Q: The target is 50S ribosomal protein L7ae from Bacillota: MNKEVQLLQLAIKAGKTVSGDRLIPAIQSQTVCLVLMNRTCGNNRKKKLRNKCAFYQIPLIEWDASLFDQISWKVINAYGITDDSFAQAFMKERTGDVDGI

The starting nanobody is: QVQLQESGGGLVAAGGSLRLSCAASGNIFSIQTMGWYRQAPGKERELVASIFDDGGTDYADSVKGRFTISRDNAKNTVYLAMASLKPEDTAVYYCAASPLGTLALGPPRPNFGYYWGQGTQVTVSS

Co-folded model of the target and the binder:
């Protein structure tokens, strides 16, 4: 199983995510440490999330739709991770090689 | 490892144009976003323009309408076309790449995982 999928499943079970209409307000209030965005969401949604994450300096990771399909029966186009420990684990999986060398 | 090489800087009169290039090599499949930062003497490095994996773009307010970022996927090269240049555009321009889906506005953040080029000087004379 993909490590990032397992991490998101654990964060959801722990109540450490935000999605839907609450996501943008949570980004603006700096309660989100990392955003996971579905590559297939609409262009306006992507632009808004990218702009907010850039402005509030919150890391954003784009996922293929196939990874989101493993998370939920509901179609959810983005999750915000609200716990720093989970966010750091995601960042290590994605950016560990960049910062290391 | 990703290596970035900039070119195209130089001296230009105010109102003039330049085109910067950034060629990427190495493990480029891990990269979701590329862009340009600039740093004037005594100032923080700041985001100029971003180009995303799907071809979308974004710009700092100070350069909107004057600069255009683009990409040639066949050459793994990102360009910054700069027009209507002003003395305040004088800076070292750095190509940046990240495995993340956006770049930090303003100064770069260490946790975004940047690869950097060596920089290319742009000087705009009045």
């Amino acid at each position: 199983m993909n490590k990032e999928v397992q991490l998101l499943q654990l964060a959801i079970k722990a109540g450490k995510t935000v999605s839907g209409d609450r996501l943008i307000p949570a980004i603006q209030s700096q309660t989100v440490c990392l955003v996971l965005m579905n590559r297939t969401c609409g262009n306006n949604r992507k632009k808004k999330l990218r702009n907010k994450c850039a402005f509030y300096q919150i890391p954003l990771i784009e996922w293929d739709a196939s990874l989101f399909d493993q998370i939920s029966w509901k179609v959810i186009n983005a999750y915000g991770i609200t716990d720093d420990s989970f966010a750091q684990a995601f960042m290590k999986e994605r950016t560990g090689d960049v910062d290391g060398i | 490892q990703v290596q970035l090489q900039e070119s195209g800087g130089g001296l230009v009169a105010a109102g003039g144009s330049l085109r910067l290039s950034c060629a990427a090599s190495g493990n480029i499949f891990s990269i979701q976003t590329m862009g340009w930062y600039r740093q004037a003497p005594g100032k923080e490095r700041e985001l100029v323009a971003s180009i995303f994996d799907d071809g979308g773009t974004d710009y700092a307010d100070s350069v909107k309408g004057r600069f255009t970022i683009s990409r040639d996927n066949a050459k793994n090269t990102v360009y910054l076309a700069m027009a209507s240049l002003k003395p305040e555009d004088t800076a070292v321009y750095y190509c940046a790449a990240s495995p993340l889906g956006t770049l930090a506005l303003g100064p770069p953040r260490p946790n975004f995982g940047y690869y950097w080029g060596q920089g290319t000087q742009v000087t705009v004379s009045s």

All structures and effects on binding here are computed predictions, not measurements.

Numbering each chain sequentially, binder F52 in CDR2 rests on target R50, and binder P99 in CDR3 on target R94, T95 and V98. What consequence do F52D and P99D together have for binding?

A: Predicted binding becomes much weaker, with no reliable pose. Swapping rings for small charged groups probably sacrifices packing, though either mutation could be responsible.

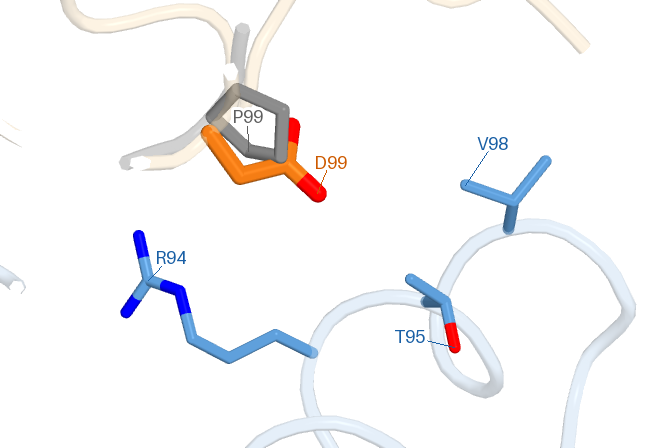
P99D near target R94, T95 and V98, with the old side chain gray, the new one orange and target residues blue. Here and below, any dashes link polar atoms that lie close in one sampled model; a bond that most other predictions lack is treated as absent in the text.

Q: Does F52Y, at the contact with target R50, weaken the interaction?

A: No, the modelled interaction is essentially unaffected, so the parent stays. Tyrosine keeps an aromatic ring against that arginine, and binder D58 gains a salt bridge to target K47 without evident benefit.

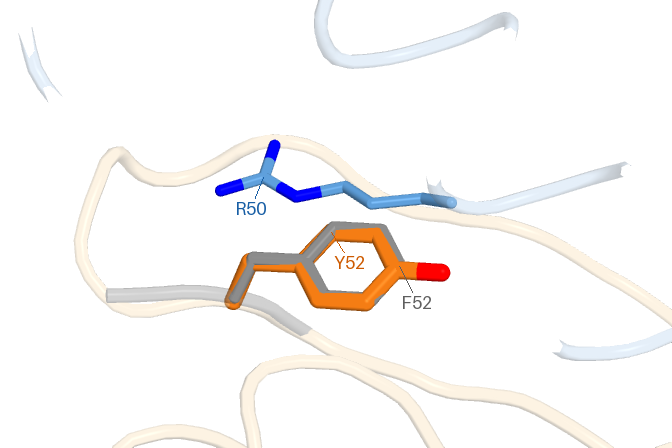
F52Y beside target R50.

Q: Binder G101 in CDR3 hydrogen-bonds to target L60, backbone to backbone. What's the effect of G101K?

A: Strongly negative in the prediction, which finds no dependable pose. So close an approach to the target's strand may leave no room for lysine.

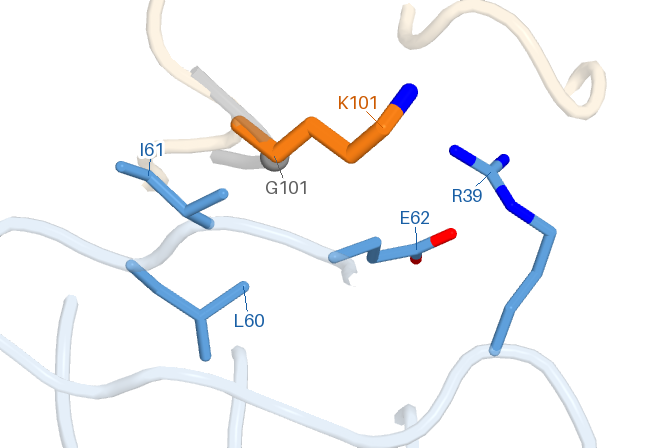
G101K with target R39, L60, I61 and E62.

Q: G101S alters the same link to target L60, and P110R replaces a CDR3 proline grazing target D99. True or false: this design binds less tightly than the parent.

A: True, it is predicted to bind far less tightly, and its placement is uncertain. Even serine may crowd position 101, but P110R could also contribute.

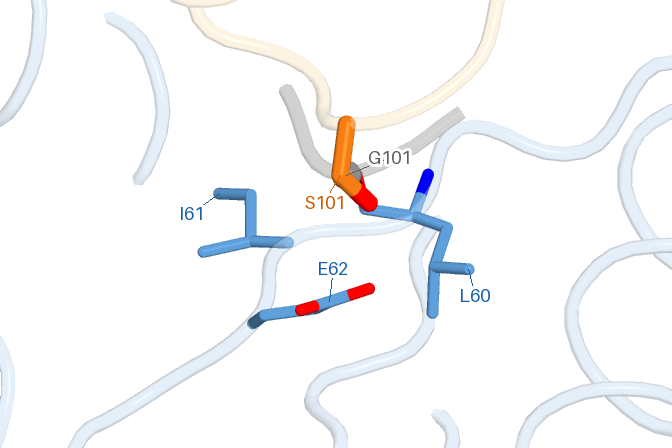
G101S with target L60, I61 and E62.

Q: Binder D53 in CDR2 forms a salt bridge with target R39, near the like-charged target E62. Binder L105 in CDR3 lies against target A54 and F55, its backbone bonding to A54 and Q57. Is D53E with L105R an improvement or a regression?

A: A predicted improvement, and the new parent. Both positions keep their contacts, and binder A104 now meets target Q57. Glutamate's extra reach may help, and arginine's long stem can pack like leucine, but neither mutation can be credited alone.

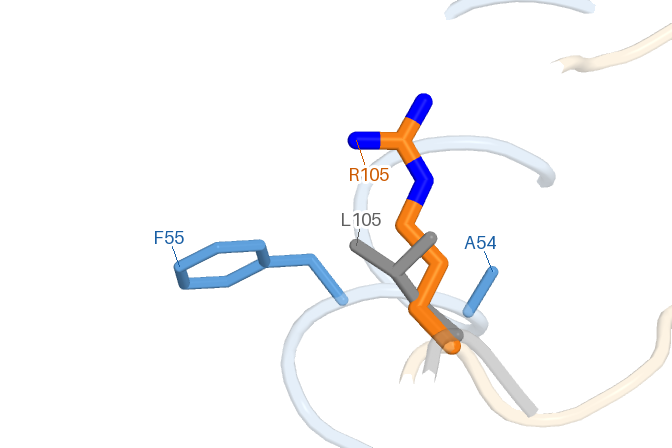
L105R against target A54 and F55.

Q: G101Y changes the glycine bonded to target L60, and Y114L replaces a CDR3 tyrosine brushing target V98 and D99. What happens to binding?

A: It is expected to become much weaker, and no convincing complex emerges. A bulky ring at 101 plausibly obstructs the backbone pairing, although Y114L may share the blame.

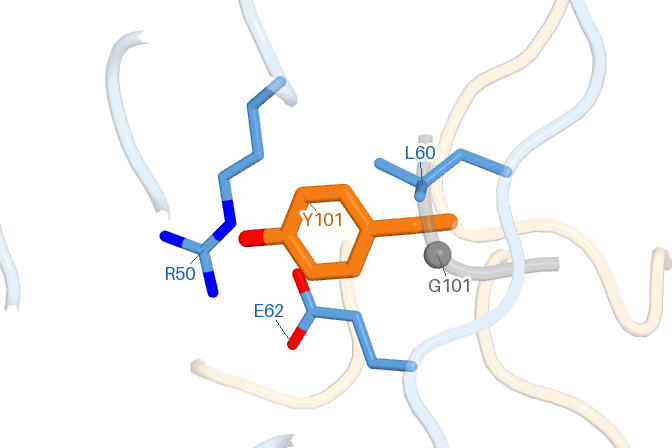
G101Y with target R50, L60 and E62.

Q: In CDR3, binder L103 skims target A54, binder P110 skims target I101, and binder Y115 leans on target V98. Do L103Q, P110F and Y115F weaken the interaction?

A: Yes, the predicted interaction weakens greatly. Binder Q103 stays peripheral and F110 reaches target C33 and P59, but binder F115 has no lasting contact. Despite some gains elsewhere, binder P99, L100 and R105 lose packing with target V98, I61 and F55, respectively. The loop seems to settle less favorably, with no single mutation clearly responsible.

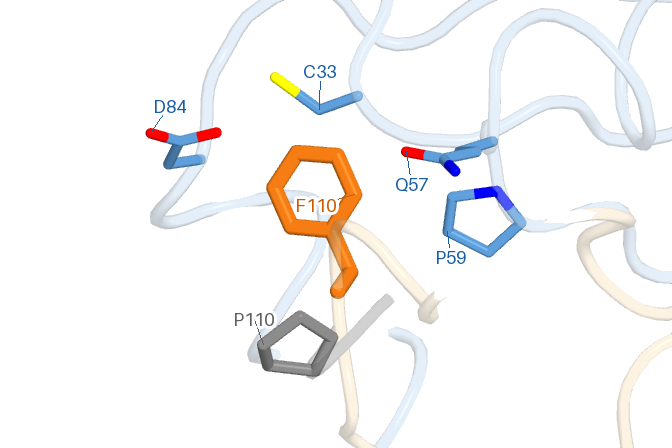
P110F with target C33, Q57, P59 and D84, the old binder laid onto the new pose.

Q: Binder F52 sits on target R50, and binder Y114 lightly touches target V98 and D99. What's the effect of F52Y with Y114G?

A: Sharply negative, by prediction, with no trustworthy pose. F52Y was tolerated earlier, so suspicion falls on Y114G. That tyrosine's faint contacts hardly explain the loss; it may support the loop's shape.

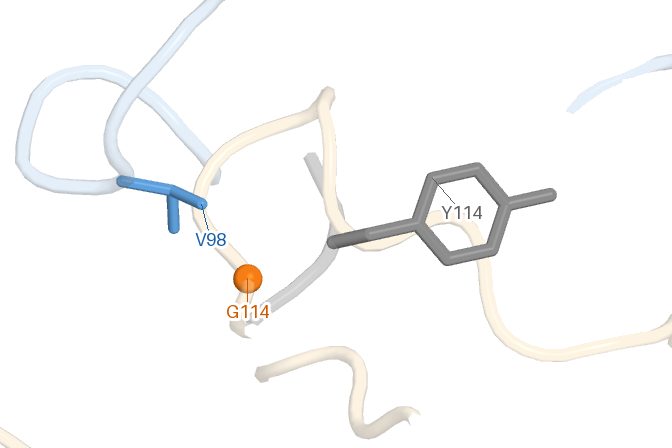
Y114G near target V98, the variant laid onto the earlier design's pose.

Q: Binder P99 contacts target R94, T95 and V98. Binder P110 only grazes target I101, and binder N111 target P59 and M91. True or false: P99L, P110G and N111I together loosen binding.

A: True, modelled binding is less tight. Binder L99 retains only target T95, G110 remains marginal, and I111 meets target Q57, which loses contacts with binder R105, R109 and F112. Removing both prolines may make CDR3 too flexible.

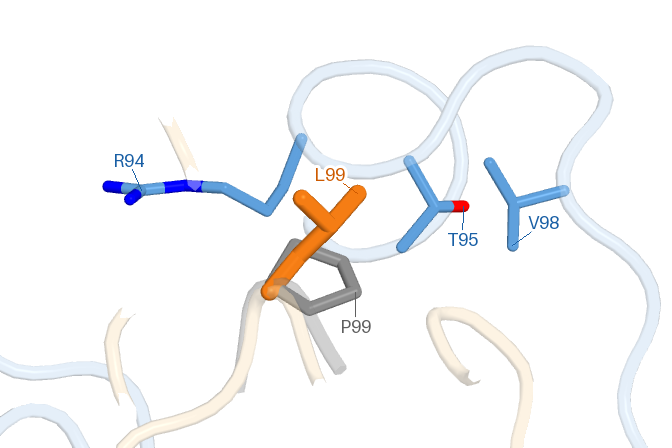
P99L with target R94, T95 and V98.

Q: On the current parent, is F52Y alone, facing target R50, an improvement or a regression?

A: Neither; it is predicted to perform on par and is not kept. Either ring appears to serve against the arginine, which further implicates Y114G in the earlier pairing.

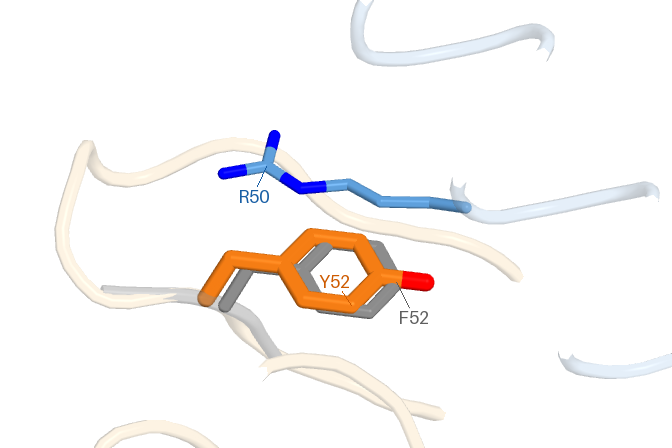
F52Y next to target R50.

Q: Binder L100 nestles among target P59, I61, M91 and T95, while binder G101 pairs with target L60. What follows from L100G with G101D?

A: Computed binding becomes far weaker, leaving no credible pose. Stripping a side chain from a largely hydrophobic patch could do this, as could putting a charge at the close backbone contact.

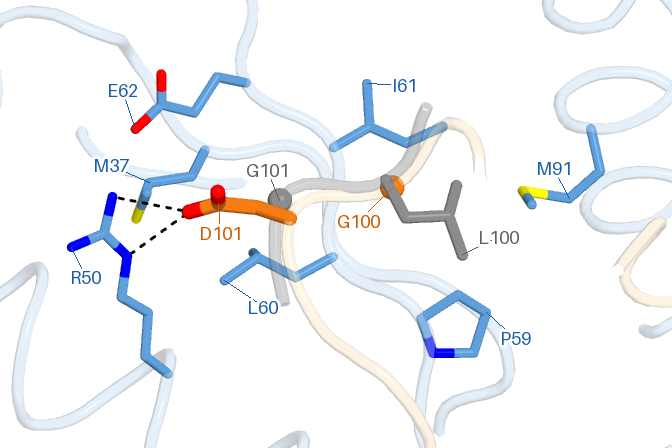
L100G and G101D amid target M37, R50, P59, L60, I61, E62 and M91.

Q: Binder Q32 in CDR1 touches target E62 and hydrogen-bonds to its backbone. Binder F52 lies on target R50, and binder E53 pairs with target R39. Do Q32K, F52Y and E53S weaken the interaction?

A: No, the predicted interaction is about the same, and the parent stays. Binder Y52 keeps its contact, K32 sits near the like-charged target R39, and S53 trades the salt bridge for a hydrogen bond to target E62. Relieving repulsion with that glutamate, plus a salt bridge from binder D58 to target K47, may offset the costs.

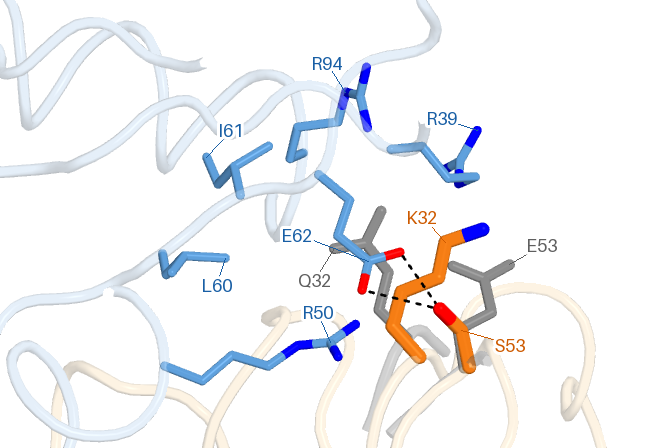
Q32K and E53S with target R39, R50, L60, I61, E62 and R94.

Q: What's the effect of P99D alone, where the proline meets target R94, T95 and V98?

A: Heavily negative in the model. Aspartate holds only target R94, and binder R105, R109 and F112 lose contacts with target Q57, although F112 gains target M91 and V98. As with the leucine design, the changes spread along CDR3, suggesting that proline both packs and sets the loop's shape.

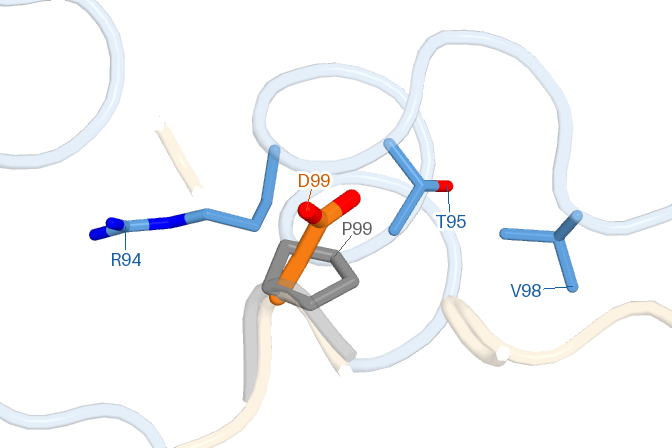
P99D beside target R94, T95 and V98.

Q: Q32E replaces the glutamine that touches target E62 and bonds to its backbone. True or false: this design binds less tightly.

A: False; it is predicted to bind more tightly and becomes the parent. Binder E32 forms a salt bridge with target R39, apparently outweighing the lost hydrogen bond and the like charge of target E62. Lysine here faced that arginine with the same charge, in a design whose other mutations may have compensated.

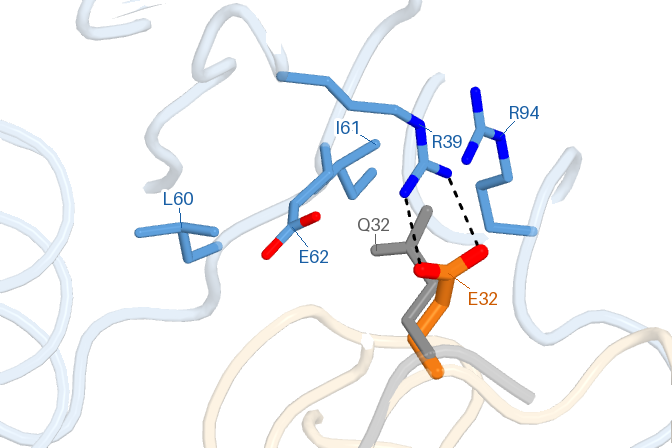
Q32E with target R39, L60, I61, E62 and R94.

Q: Binder F52 rests on target R50, binder D54 forms salt bridges with target K46 and R50, and binder A104 touches target Q57. Are F52D, D54R and A104V together an improvement or a regression?

A: A predicted regression. Binder D52 pairs with target R50 but lies near target E62, and binder V104 keeps its contact. Binder R54 loses the salt bridges and faces the positive target K46. That charge reversal is a plausible cause, though the lost ring may matter too.

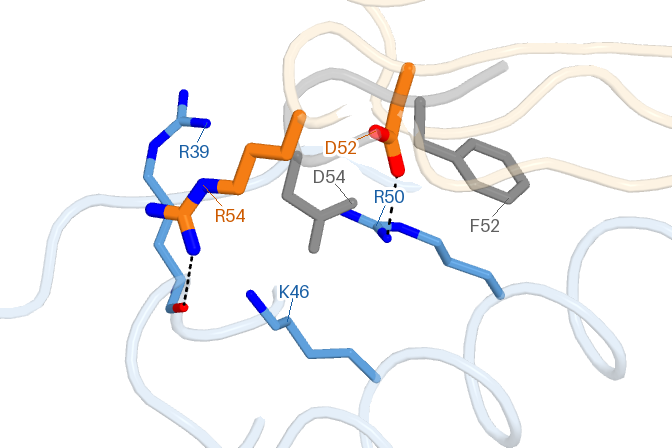
D54R and F52D with target R39, K46 and R50.

Q: Binder F52 contacts target R50, binder D58 in CDR2 brushes target N51, and binder G106 in CDR3 brushes target Q57. What do F52Y, D58A and G106R do to binding?

A: Predicted binding becomes stronger, and all three carry forward. Binder Y52 and A58 keep the old contacts, while the backbone of R106 hydrogen-bonds to target Q57, which loses contacts with binder P107, R109 and F112. Binder T102 gains target R50, and binder F112 gains target M91. F52Y alone was neutral on earlier parents, so the other mutations may be helping CDR3 settle.

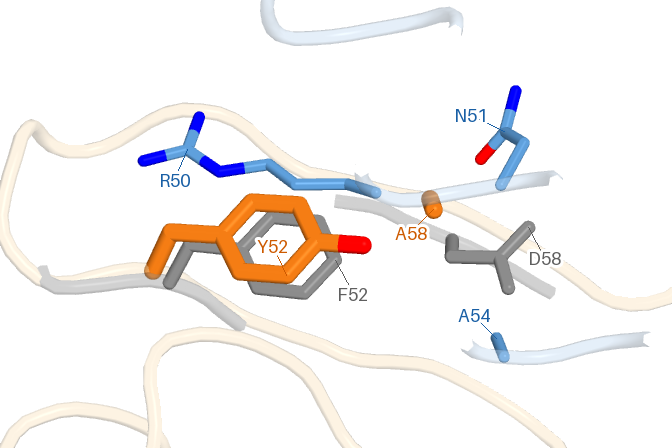
F52Y and D58A with target R50, N51 and A54.

Q: Binder L103 hardly reaches target A54. Does L103F weaken the interaction?

A: No, the computed interaction is essentially unaffected, and the parent stays. Phenylalanine is just as peripheral, which probably explains the indifference despite small packing gains nearby.

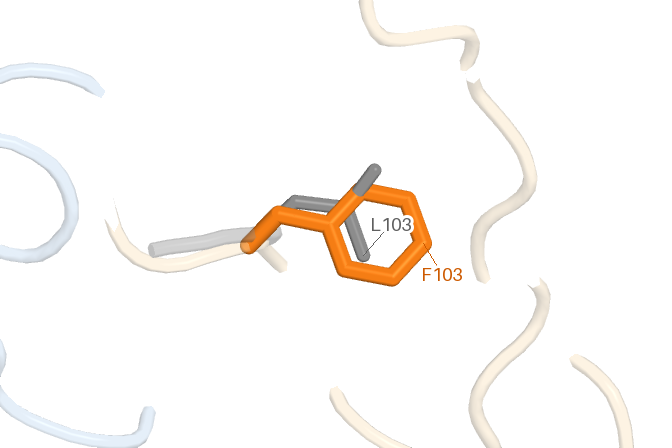
L103F, with no target residue close enough to be drawn.

Q: Which design is best overall?

A: The one carrying Q32E, F52Y, D53E, D58A, L105R and G106R, predicted to bind far better than the start: QVQLQESGGGLVAAGGSLRLSCAASGNIFSIETMGWYRQAPGKERELVASIYEDGGTAYADSVKGRFTISRDNAKNTVYLAMASLKPEDTAVYYCAASPLGTLARRPPRPNFGYYWGQGTQVTVSS

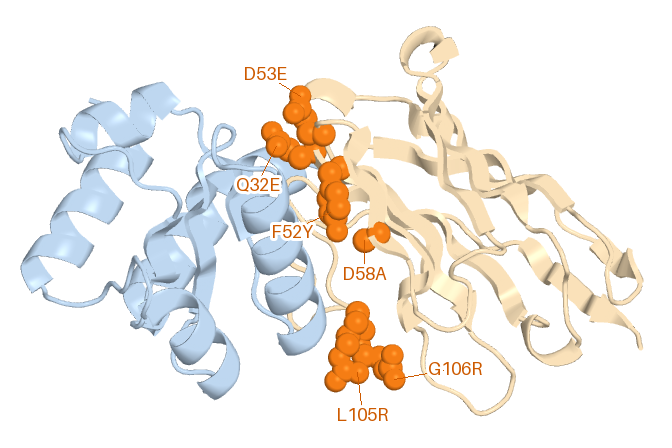
The final complex, target pale blue and binder pale orange, with side chains that differ from the start as orange spheres.

Q: What does this target want from a binder?

A: The predictions favor acidic side chains facing its basic patch: binder E32 and E53 toward target R39, and binder D54 toward target K46 and R50. Position 32 has the clearest support, while 53 seems more forgiving. Binder position 52 suits phenylalanine or tyrosine against target R50.

In CDR3, they favor P99 on target T95, hydrophobic L100 and F112 on target P59 and M91, and glycine at 101 for backbone pairing with target L60. Arginines suit binder positions 105 and 106, where backbone bonds hold the loop to target A54 and Q57.

They argue against a side chain at binder position 101 or aspartate at 99. Less certainly, since these came with other mutations, they disfavor a positive charge at 54 and removing binder L100, P110 or Y114.